# Minibinder mutations against a RelE/ParE family toxin

The target is a type II toxin-antitoxin system RelE/ParE family toxin from Butyricimonas.

Target sequence: MRVEWSDEAWKLLDNILQECENRFGKKNVEKFLGRVKRCNQSLVGNPYMGKLEPLLEYLPLSLRTFVLHPYYKIVYYVNEFEDCIYVITLWDSRRDPEEYVKELFDEKKD

Starting binder sequence: MNGMTRREVERKLKKARKEFSKLLEQKNKAAKAGDFAETKRLTAKLLDVGWYVLDLPTMLENN

Folding the sequences together gives this model.
């Protein structure tokens, strides 16, 4: 089973890496990328280890979260048909969960 | 431990961090240019280099 990250997840990761470099330096970028690599490896070994997220139950997918960093969770689902773990986005744990879910997953344009 | 001295581990770490720094600069340039495909490709390469940095400190702790 492979792990793929969405284009949104890659863009968010890049934003995190740039902020991390600017504020804390290249060593902390290295450490954060190490967390990402270990997260991907852990998911391959145990695809369902993340918690089902109640705030995301209104979406058509069985979305799970897994802690990547004290400030960040990944949001992902398991596609058994494609033999793939798909990371949809990163969740900022410091923000109001209900407000954050609306901003990231609510595609209504109102 | 795996046939490598502490000095050899430290040399590999320095080399890996130099390559990491070079790739990070290339990634930042691609991101500023709005080239998201290249940014994504370079970030994937950075993940490989980051692996070496995480493993090398563990090897040094065994001394």
């Amino acid at each position: 089973m492979r792990v793929e990250w969405s284009d949104e997840a890659w863009k968010l990761l890049d934003n995190i890496l740039q902020e991390c470099e600017n504020r804390f330096g290249k060593k902390n970028v290295e450490k954060f990328l190490g967390r990402v690599k270990r997260c991907n490896q852990s998911l391959v070994g145990n695809p369902y280890m993340g918690k089902l997220e109640p705030l995301l139950e209104y979406l058509p997918l069985s979305l799970r979260t897994f802690v990547l960093h004290p400030y960040y969770k990944i949001v992902y689902y398991v596609n058994e048909f494609e033999d793939c773990i798909y990371v949809i986005t990163l969740w900022d744990s410091r923000r109001d969960p209900e407000e954050y879910v609306k901003e990231l997953f609510d595609e209504k344009k109102d | 431990m795996n046939g490598m001295t502490r000095r050899e581990v430290e040399r590999k770490l320095k080399k890996a961090r130099k390559e990491f720094s070079k790739l990070l600069e290339q990634k930042n340039k691609a991101a500023k240019a709005g080239d998201f495909a290249e940014t994504k490709r370079l970030t994937a390469k950075l993940l490989d280099v980051g692996w070496y940095v995480l493993d090398l400190p563990t090897m040094l702790e065994n001394n």

All structures and binding effects described here are computed, and none has been measured.

## L54N

What happens when L54, in the binder's second helix, becomes asparagine?

Result: Predicted affinity is essentially unchanged. Leucine rests against target G34 and R38. Asparagine keeps the G34 contact and trades R38 for a hydrogen bond to the backbone of target E30, so the loss and gain may cancel. The starting sequence remains the working design, on which each mutant is built and against which it is compared.

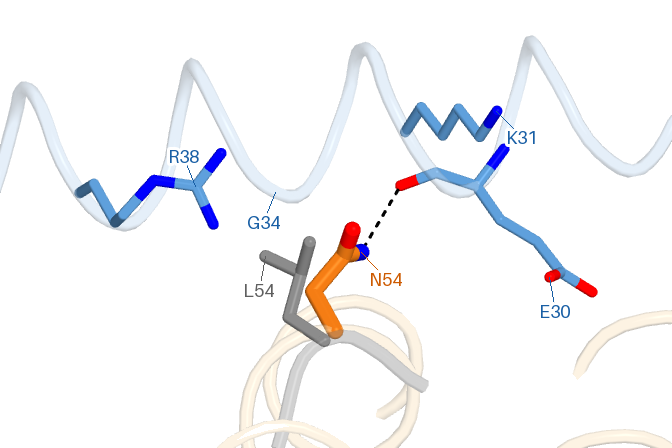
L54N beside target E30, K31, G34 and R38, with the old side chain gray, the new one orange and target residues blue. The close-ups each come from a single predicted structure, whose polar contacts are dashed; the discussion ignores those that don't recur across predictions.

## R17D + N28Y

How does the binder's first helix take a charge reversal and a new aromatic ring?

Result: The pair is predicted to weaken binding and is dropped. Binder R17 forms a salt bridge with target E30, and binder N28 hydrogen-bonds to target E21. The mutant cannot be placed reliably, but an aspartate facing E30 could turn attraction into repulsion.

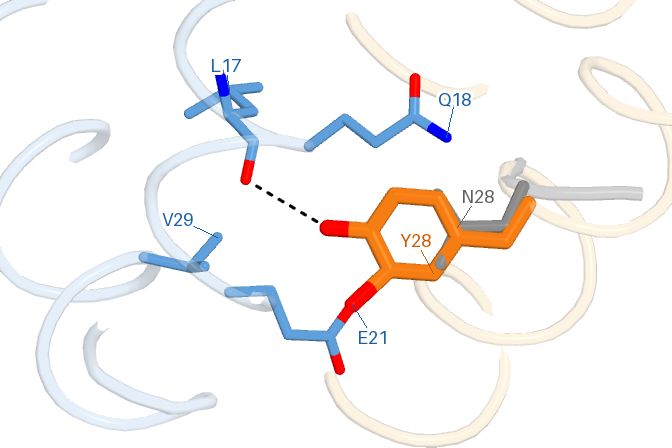
N28Y with target L17, Q18, E21 and V29.

## F36M + V53A

What do methionine and alanine do at opposite ends of the second helix?

Result: Together they are expected to hurt, so the working design stands. Binder F36 lies against target K11, and binder V53 against target E30. Removing a ring and shortening a side chain may reduce the buried surface, but the mutant's position is uncertain and neither mutation can be singled out.

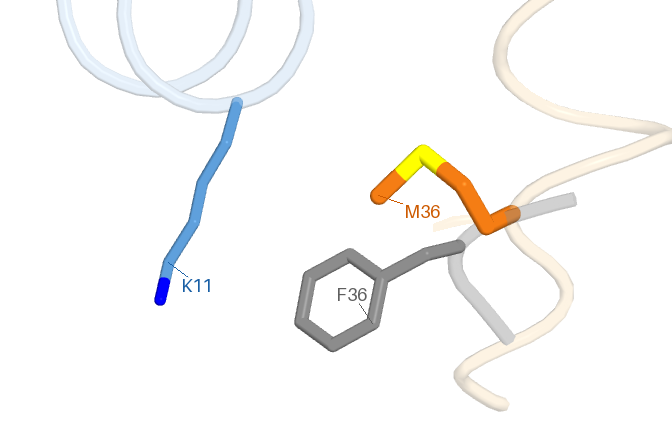
F36M with target K11.

## F20L + L47I

Does exchanging one hydrophobic residue for another in each helix matter?

Result: Predicted affinity is much higher, and both mutations enter the working design. Binder F20 touches target V29, E30 and L33, whereas the smaller leucine meets only E30. At binder position 47, isoleucine keeps target W10 and V36 and exchanges L33 for K37.

Elsewhere, binder W51 gains target G34 and R38, while binder L24 loses target E21 and binder E25 loses its salt bridge to target K26. The new shapes may let the helices settle more comfortably on the target, though the credit belongs to the pair.

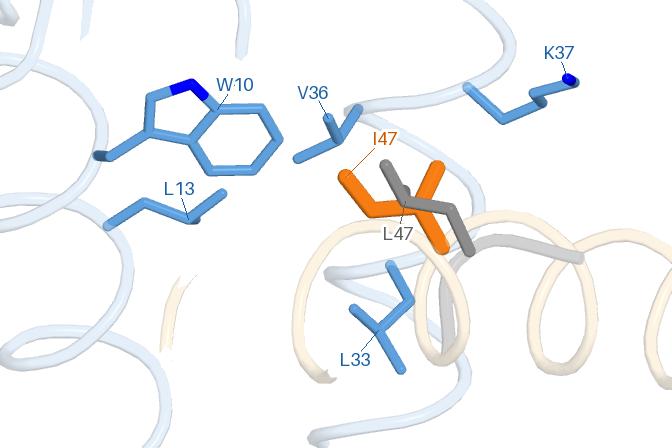
L47I among target W10, L13, L33, V36 and K37.

## L54E

How does a glutamate fare at binder position 54?

Result: It is predicted to weaken binding, and leucine stays. Leucine's contact with target G34 gives way to a salt bridge with target R38. The charges are complementary, so the contacts alone do not explain the result. Perhaps the bridge fails to repay the cost of restraining a long, well-hydrated side chain.

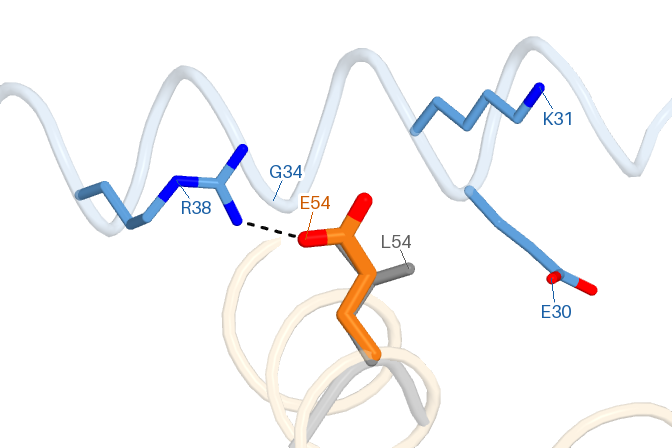
L54E near target E30, K31, G34 and R38.

## L20S + F36L + L46F

What follows when three hydrophobic binder residues change, one of them to serine?

Result: Predicted affinity is much lower, and none is kept. In the working design, L20 meets target E30, F36 covers target D7, W10 and K11, and L46 touches target L33. No dependable placement emerges for the mutant. The two smaller side chains may leave gaps, while the new ring may crowd its neighbours.

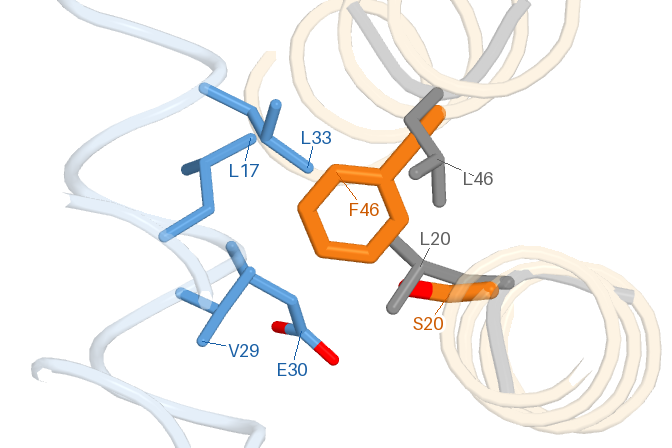
L46F and L20S in an overlay of the two binders, with target L17, V29, E30 and L33.

## N28I + W51R

What if the binder trades an amide for isoleucine and a tryptophan for arginine?

Result: This is expected to hurt badly and is set aside. Isoleucine cannot reproduce the hydrogen bond from binder N28 to target E21. Binder W51 lies over target G34, K37, R38 and Q41, a positively charged patch that could repel arginine. Both explanations are tentative because the mutant's placement is unresolved.

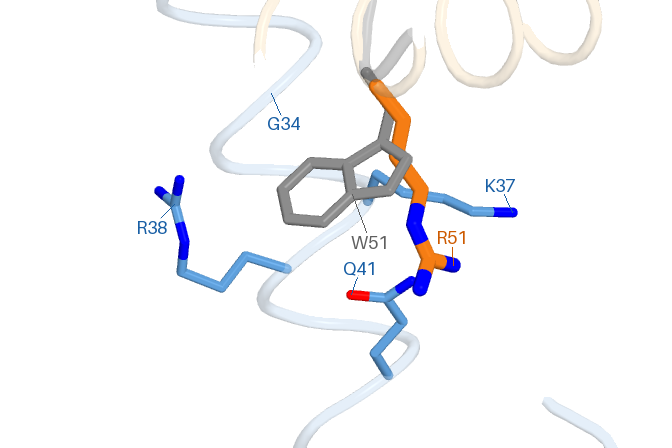
W51R in an overlay of the two binders, with target G34, K37, R38 and Q41.

## A31E

What does a glutamate do late in the binder's first helix?

Result: A31E is predicted to weaken binding greatly, so alanine stays. Binder A31 only grazes target D14 and Q18. The mutant sits differently on the target, with E31 near the like charge of target D7. A longer, negative side chain probably suits this acidic region poorly, which would make a position with little contact important nonetheless.

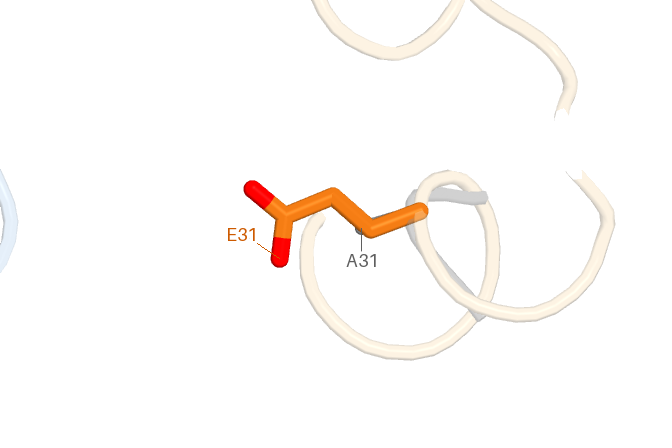
A31E with the two binders superimposed and no target residue near enough to draw.

## L20K + L46I + L54Y

How does the binder respond when three leucines become lysine, isoleucine and tyrosine?

Result: Predicted affinity falls sharply, and the leucines are retained. Binder L20, L46 and L54 touch target E30, L33 and G34, respectively. Lysine might seem a natural partner for E30, but partly burying a charge can be costly. Without a trustworthy model of the mutant complex, the cause stays open.

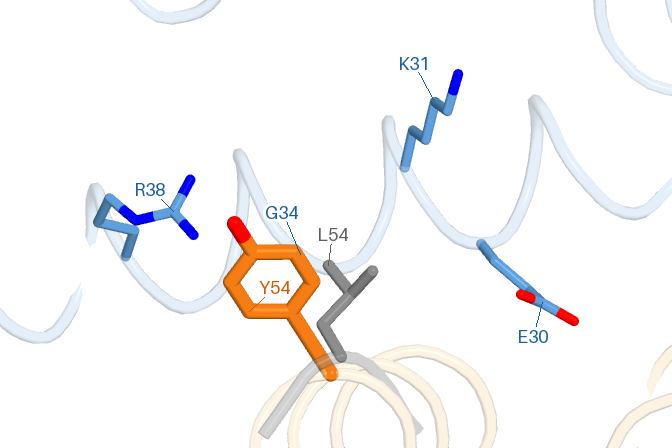
L54Y in an overlay of the two binders, with target E30, K31, G34 and R38.

## R17N

What is the effect of a shorter, neutral residue at binder position 17?

Result: The mutation is expected to hurt and is not kept. Arginine lies along target E30 and forms a salt bridge with it, despite the nearby positive charge of target K27. Asparagine scarcely reaches E30, and binder V53 loses its E30 contact too. The bridge appears to be worth more than relief from K27.

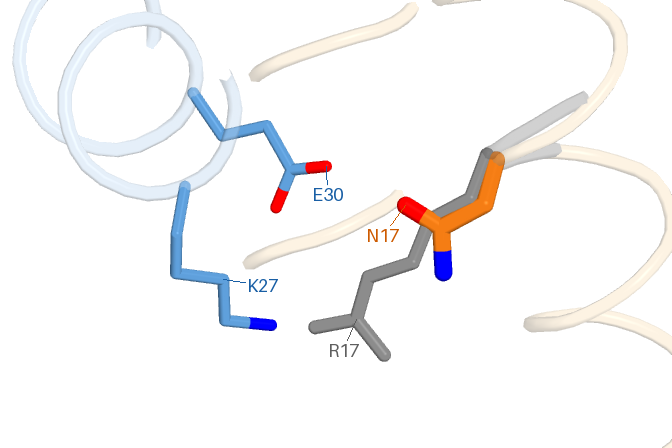
R17N with target K27 and E30.

## R17N + A44L

What changes when the same asparagine comes with a leucine in the second helix?

Result: Predicted affinity is far lower than the working design's, and the pair is discarded. Binder L44 rests on target W10, which alanine only skims. However, the salt bridge to target E30 is again missing, binder V53 loses E30, and binder W51 loses target G34. Since R17N alone costs less, leucine seems to add to the harm, perhaps by nudging the helix.

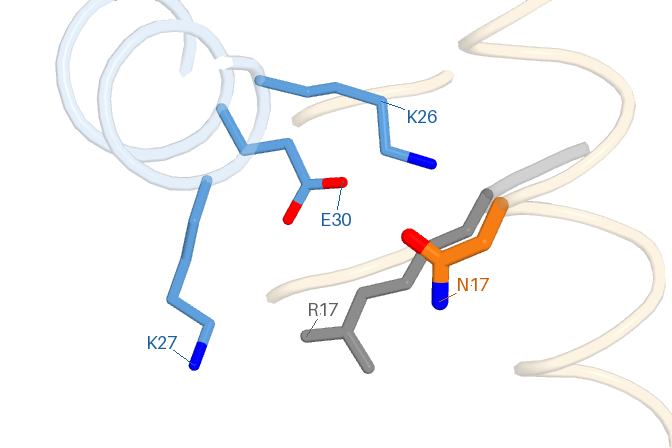
R17N with target K26, K27 and E30.

## L20M + T39K + W51L

What comes of methionine in the first helix with lysine and leucine in the second?

Result: The combination is predicted to weaken binding severely and is left behind. The binder adopts a different position, with residue 20 moving from target E30 to W10 and D14. Binder K39 finds no stable partner, whereas threonine meets target D14. Binder residue 51 leaves the patch around target K37 and merely brushes W10. Such a broad rearrangement cannot be traced to one mutation.

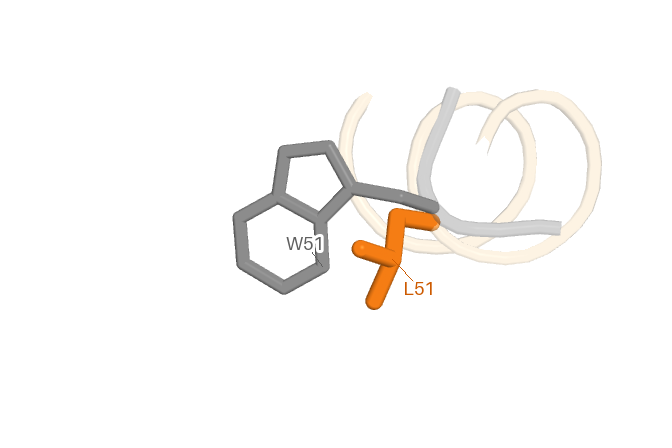
W51L with the two binders superimposed and no target residue within drawing range.

## S21T + K27I + L54F

How do two branched residues in the first helix combine with a ring in the second?

Result: They are expected to hurt greatly, and the working design is unchanged. Binder S21 hydrogen-bonds to target K26, binder K27 forms a salt bridge with target D14, and binder L54 touches target G34. Isoleucine cannot supply that bridge, which is one plausible cost, although the mutant's own contacts are uncertain.

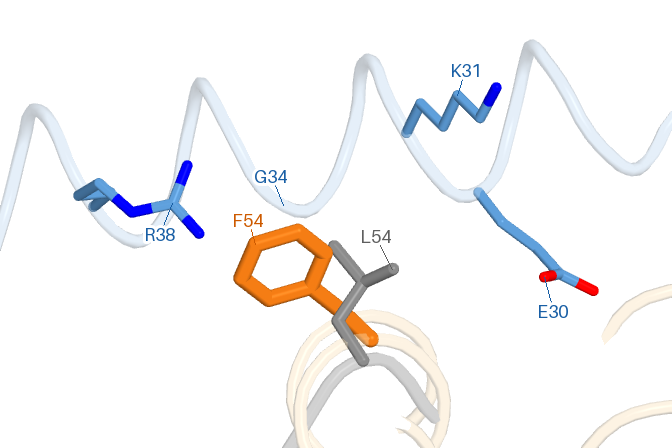
L54F in an overlay of the two binders, with target E30, K31, G34 and R38.

## L46F + I47Q

What if two neighbours midway along the second helix become aromatic and polar?

Result: Predicted affinity is much lower, so L46 and I47 remain. Binder L46 meets target L33, while binder I47 nestles against target W10, V36 and K37. This largely hydrophobic surface probably offers little to a glutamine amide, and phenylalanine may be too bulky. The mutant has no reliable placement to check either idea against.

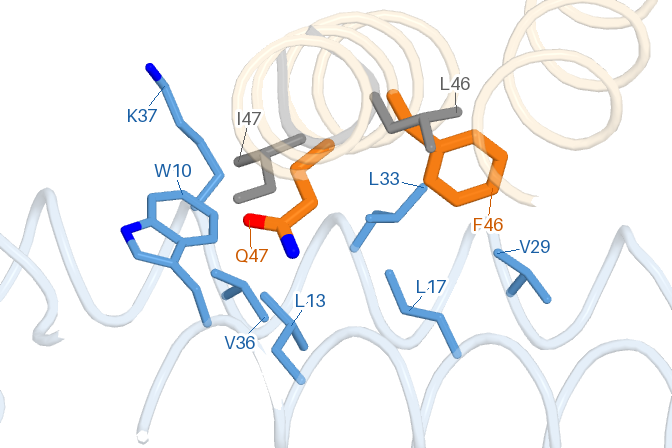
I47Q and L46F in an overlay of the two binders, with target W10, L13, L17, V29, L33, V36 and K37.

## A31T + G50Y

What happens when two of the binder's smallest residues grow?

Result: The pair is predicted to weaken binding substantially and is not adopted. Binder A31 is just within reach of target D14 and Q18, as binder G50 is of target E30 and L33. Light contact need not mean spare room, and tyrosine could wedge the helices apart. That remains a guess, as the mutant's binding position is unclear.

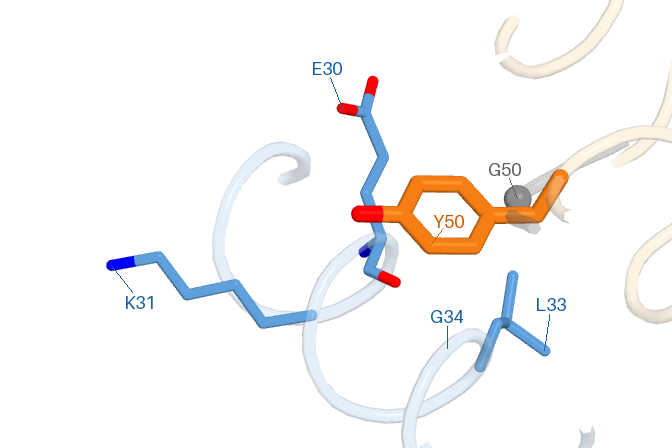
G50Y with target E30, K31, L33 and G34.

## F36V

How does valine compare with phenylalanine at binder position 36?

Result: Valine is expected to hurt a great deal, and F36 stays. The ring spans target D7, W10 and K11, while valine makes no lasting target contact. This single mutation suggests that hydrophobicity is not enough here, and that the ring's reach and broad face matter.

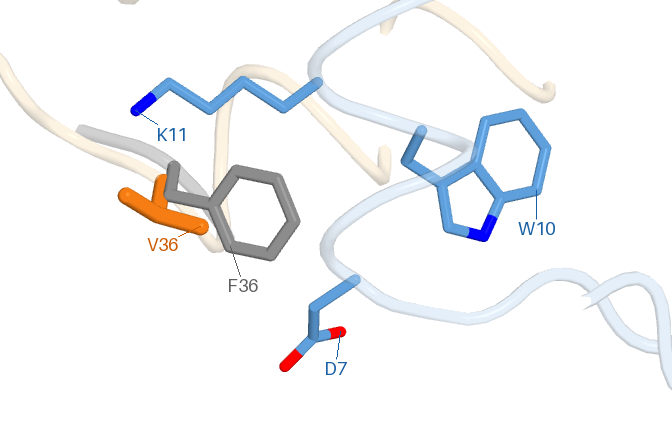
F36V with target D7, W10 and K11.

## W51A

What is the effect of trimming the binder's tryptophan to alanine?

Result: W51A is predicted to strengthen binding and joins the working design. Tryptophan touches target G34, K37, R38 and Q41, whereas alanine keeps only K37. The lost contacts do not explain the gain. Possibly the bulky ring fits this polar patch awkwardly, and alanine, which favors helices, sits more easily.

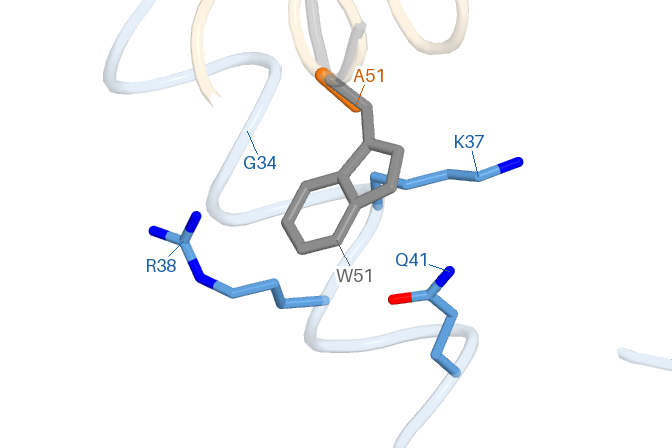
W51A with target G34, K37, R38 and Q41.

## F36D + T39H

How do aspartate and histidine fare early in the second helix?

Result: Predicted affinity drops steeply, and neither is carried forward. Binder H39 touches target D14 as threonine does, but binder D36 loses the ring's hold on target D7, W10 and K11. Binder N28 also loses its hydrogen bond to target E21, and binder T43 its contact with target L13. Given F36V, the missing ring is a likely contributor.

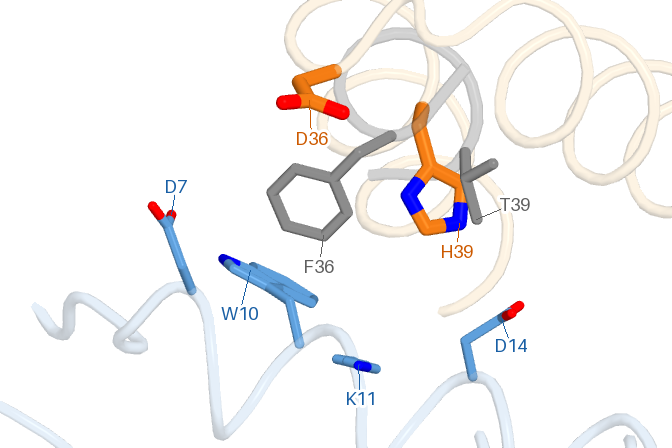
F36D and T39H with target D7, W10, K11 and D14.

## A44K + V53A + L54D

What do two new charges and a shorter side chain do in the second helix?

Result: Together they are expected to help, and all three enter the working design. Binder K44 lies against target W10, which alanine hardly reaches, and binder A53 preserves valine's contact with target E30. Binder residue 54 leaves target K31 to touch E30 and G34 and form a salt bridge with R38, despite the like charge of E30.

The bridge and the added W10 contact may both contribute. Still, L54E makes a similar bridge and lowers predicted affinity in an earlier design, so only the combination can be credited.

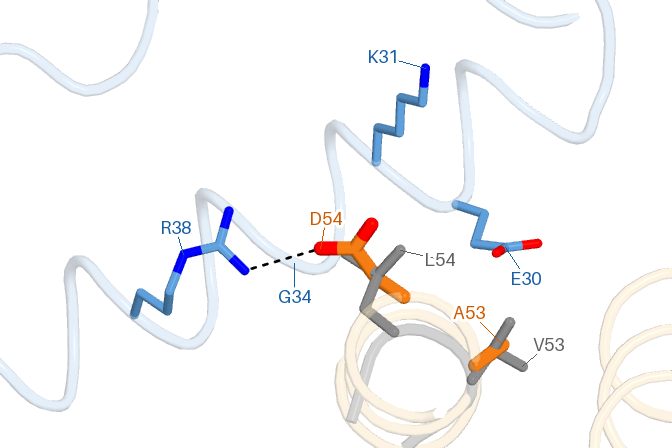
L54D and V53A with target E30, K31, G34 and R38.

## The final design and what the target favors

The top-ranked design carries F20L + A44K + L47I + W51A + V53A + L54D. Its predicted affinity is much higher than the starting binder's, and its interface is modelled with confidence.

Final binder sequence: MNGMTRREVERKLKKARKELSKLLEQKNKAAKAGDFAETKRLTKKLIDVGAYADDLPTMLENN

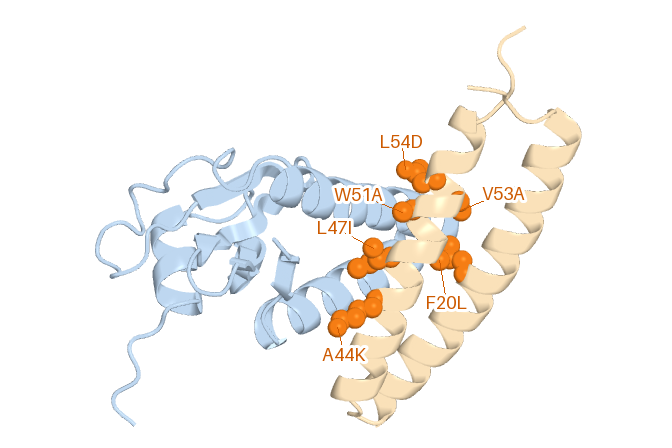
The whole final complex, with the target pale blue, the binder pale orange and side chains that differ from the start as orange spheres.

The predictions favor a binder with a ring at position 36, covering target D7, W10 and K11, and a middle of medium-sized aliphatic residues. Binder L20, L24, L46 and I47 supply that middle, meeting a surface that includes target W10, V29, E30, L33 and V36.

Around it, the favored design matches the target's charges. Binder R17 pairs with target E30, the bridge best supported by a single mutation. Binder K27, K40, D48 and D54 pair with target D14, D7, K37 and R38, respectively, while binder S21 and N28 hydrogen-bond to target K26 and E21. Alanine is preferred to tryptophan at binder position 51, and binder K44, A53 and D54 are supported as a set.

The predictions argue against replacing binder F36 or R17 with short side chains, and against glutamate at binder position 31 or 54. With less certainty, because the mutations come in combinations, they also disfavor polar residues at binder positions 20 and 47, rings at 46 and 50, and leucine at 44. Shape and fit appear to matter more to this target than simply adding contacts.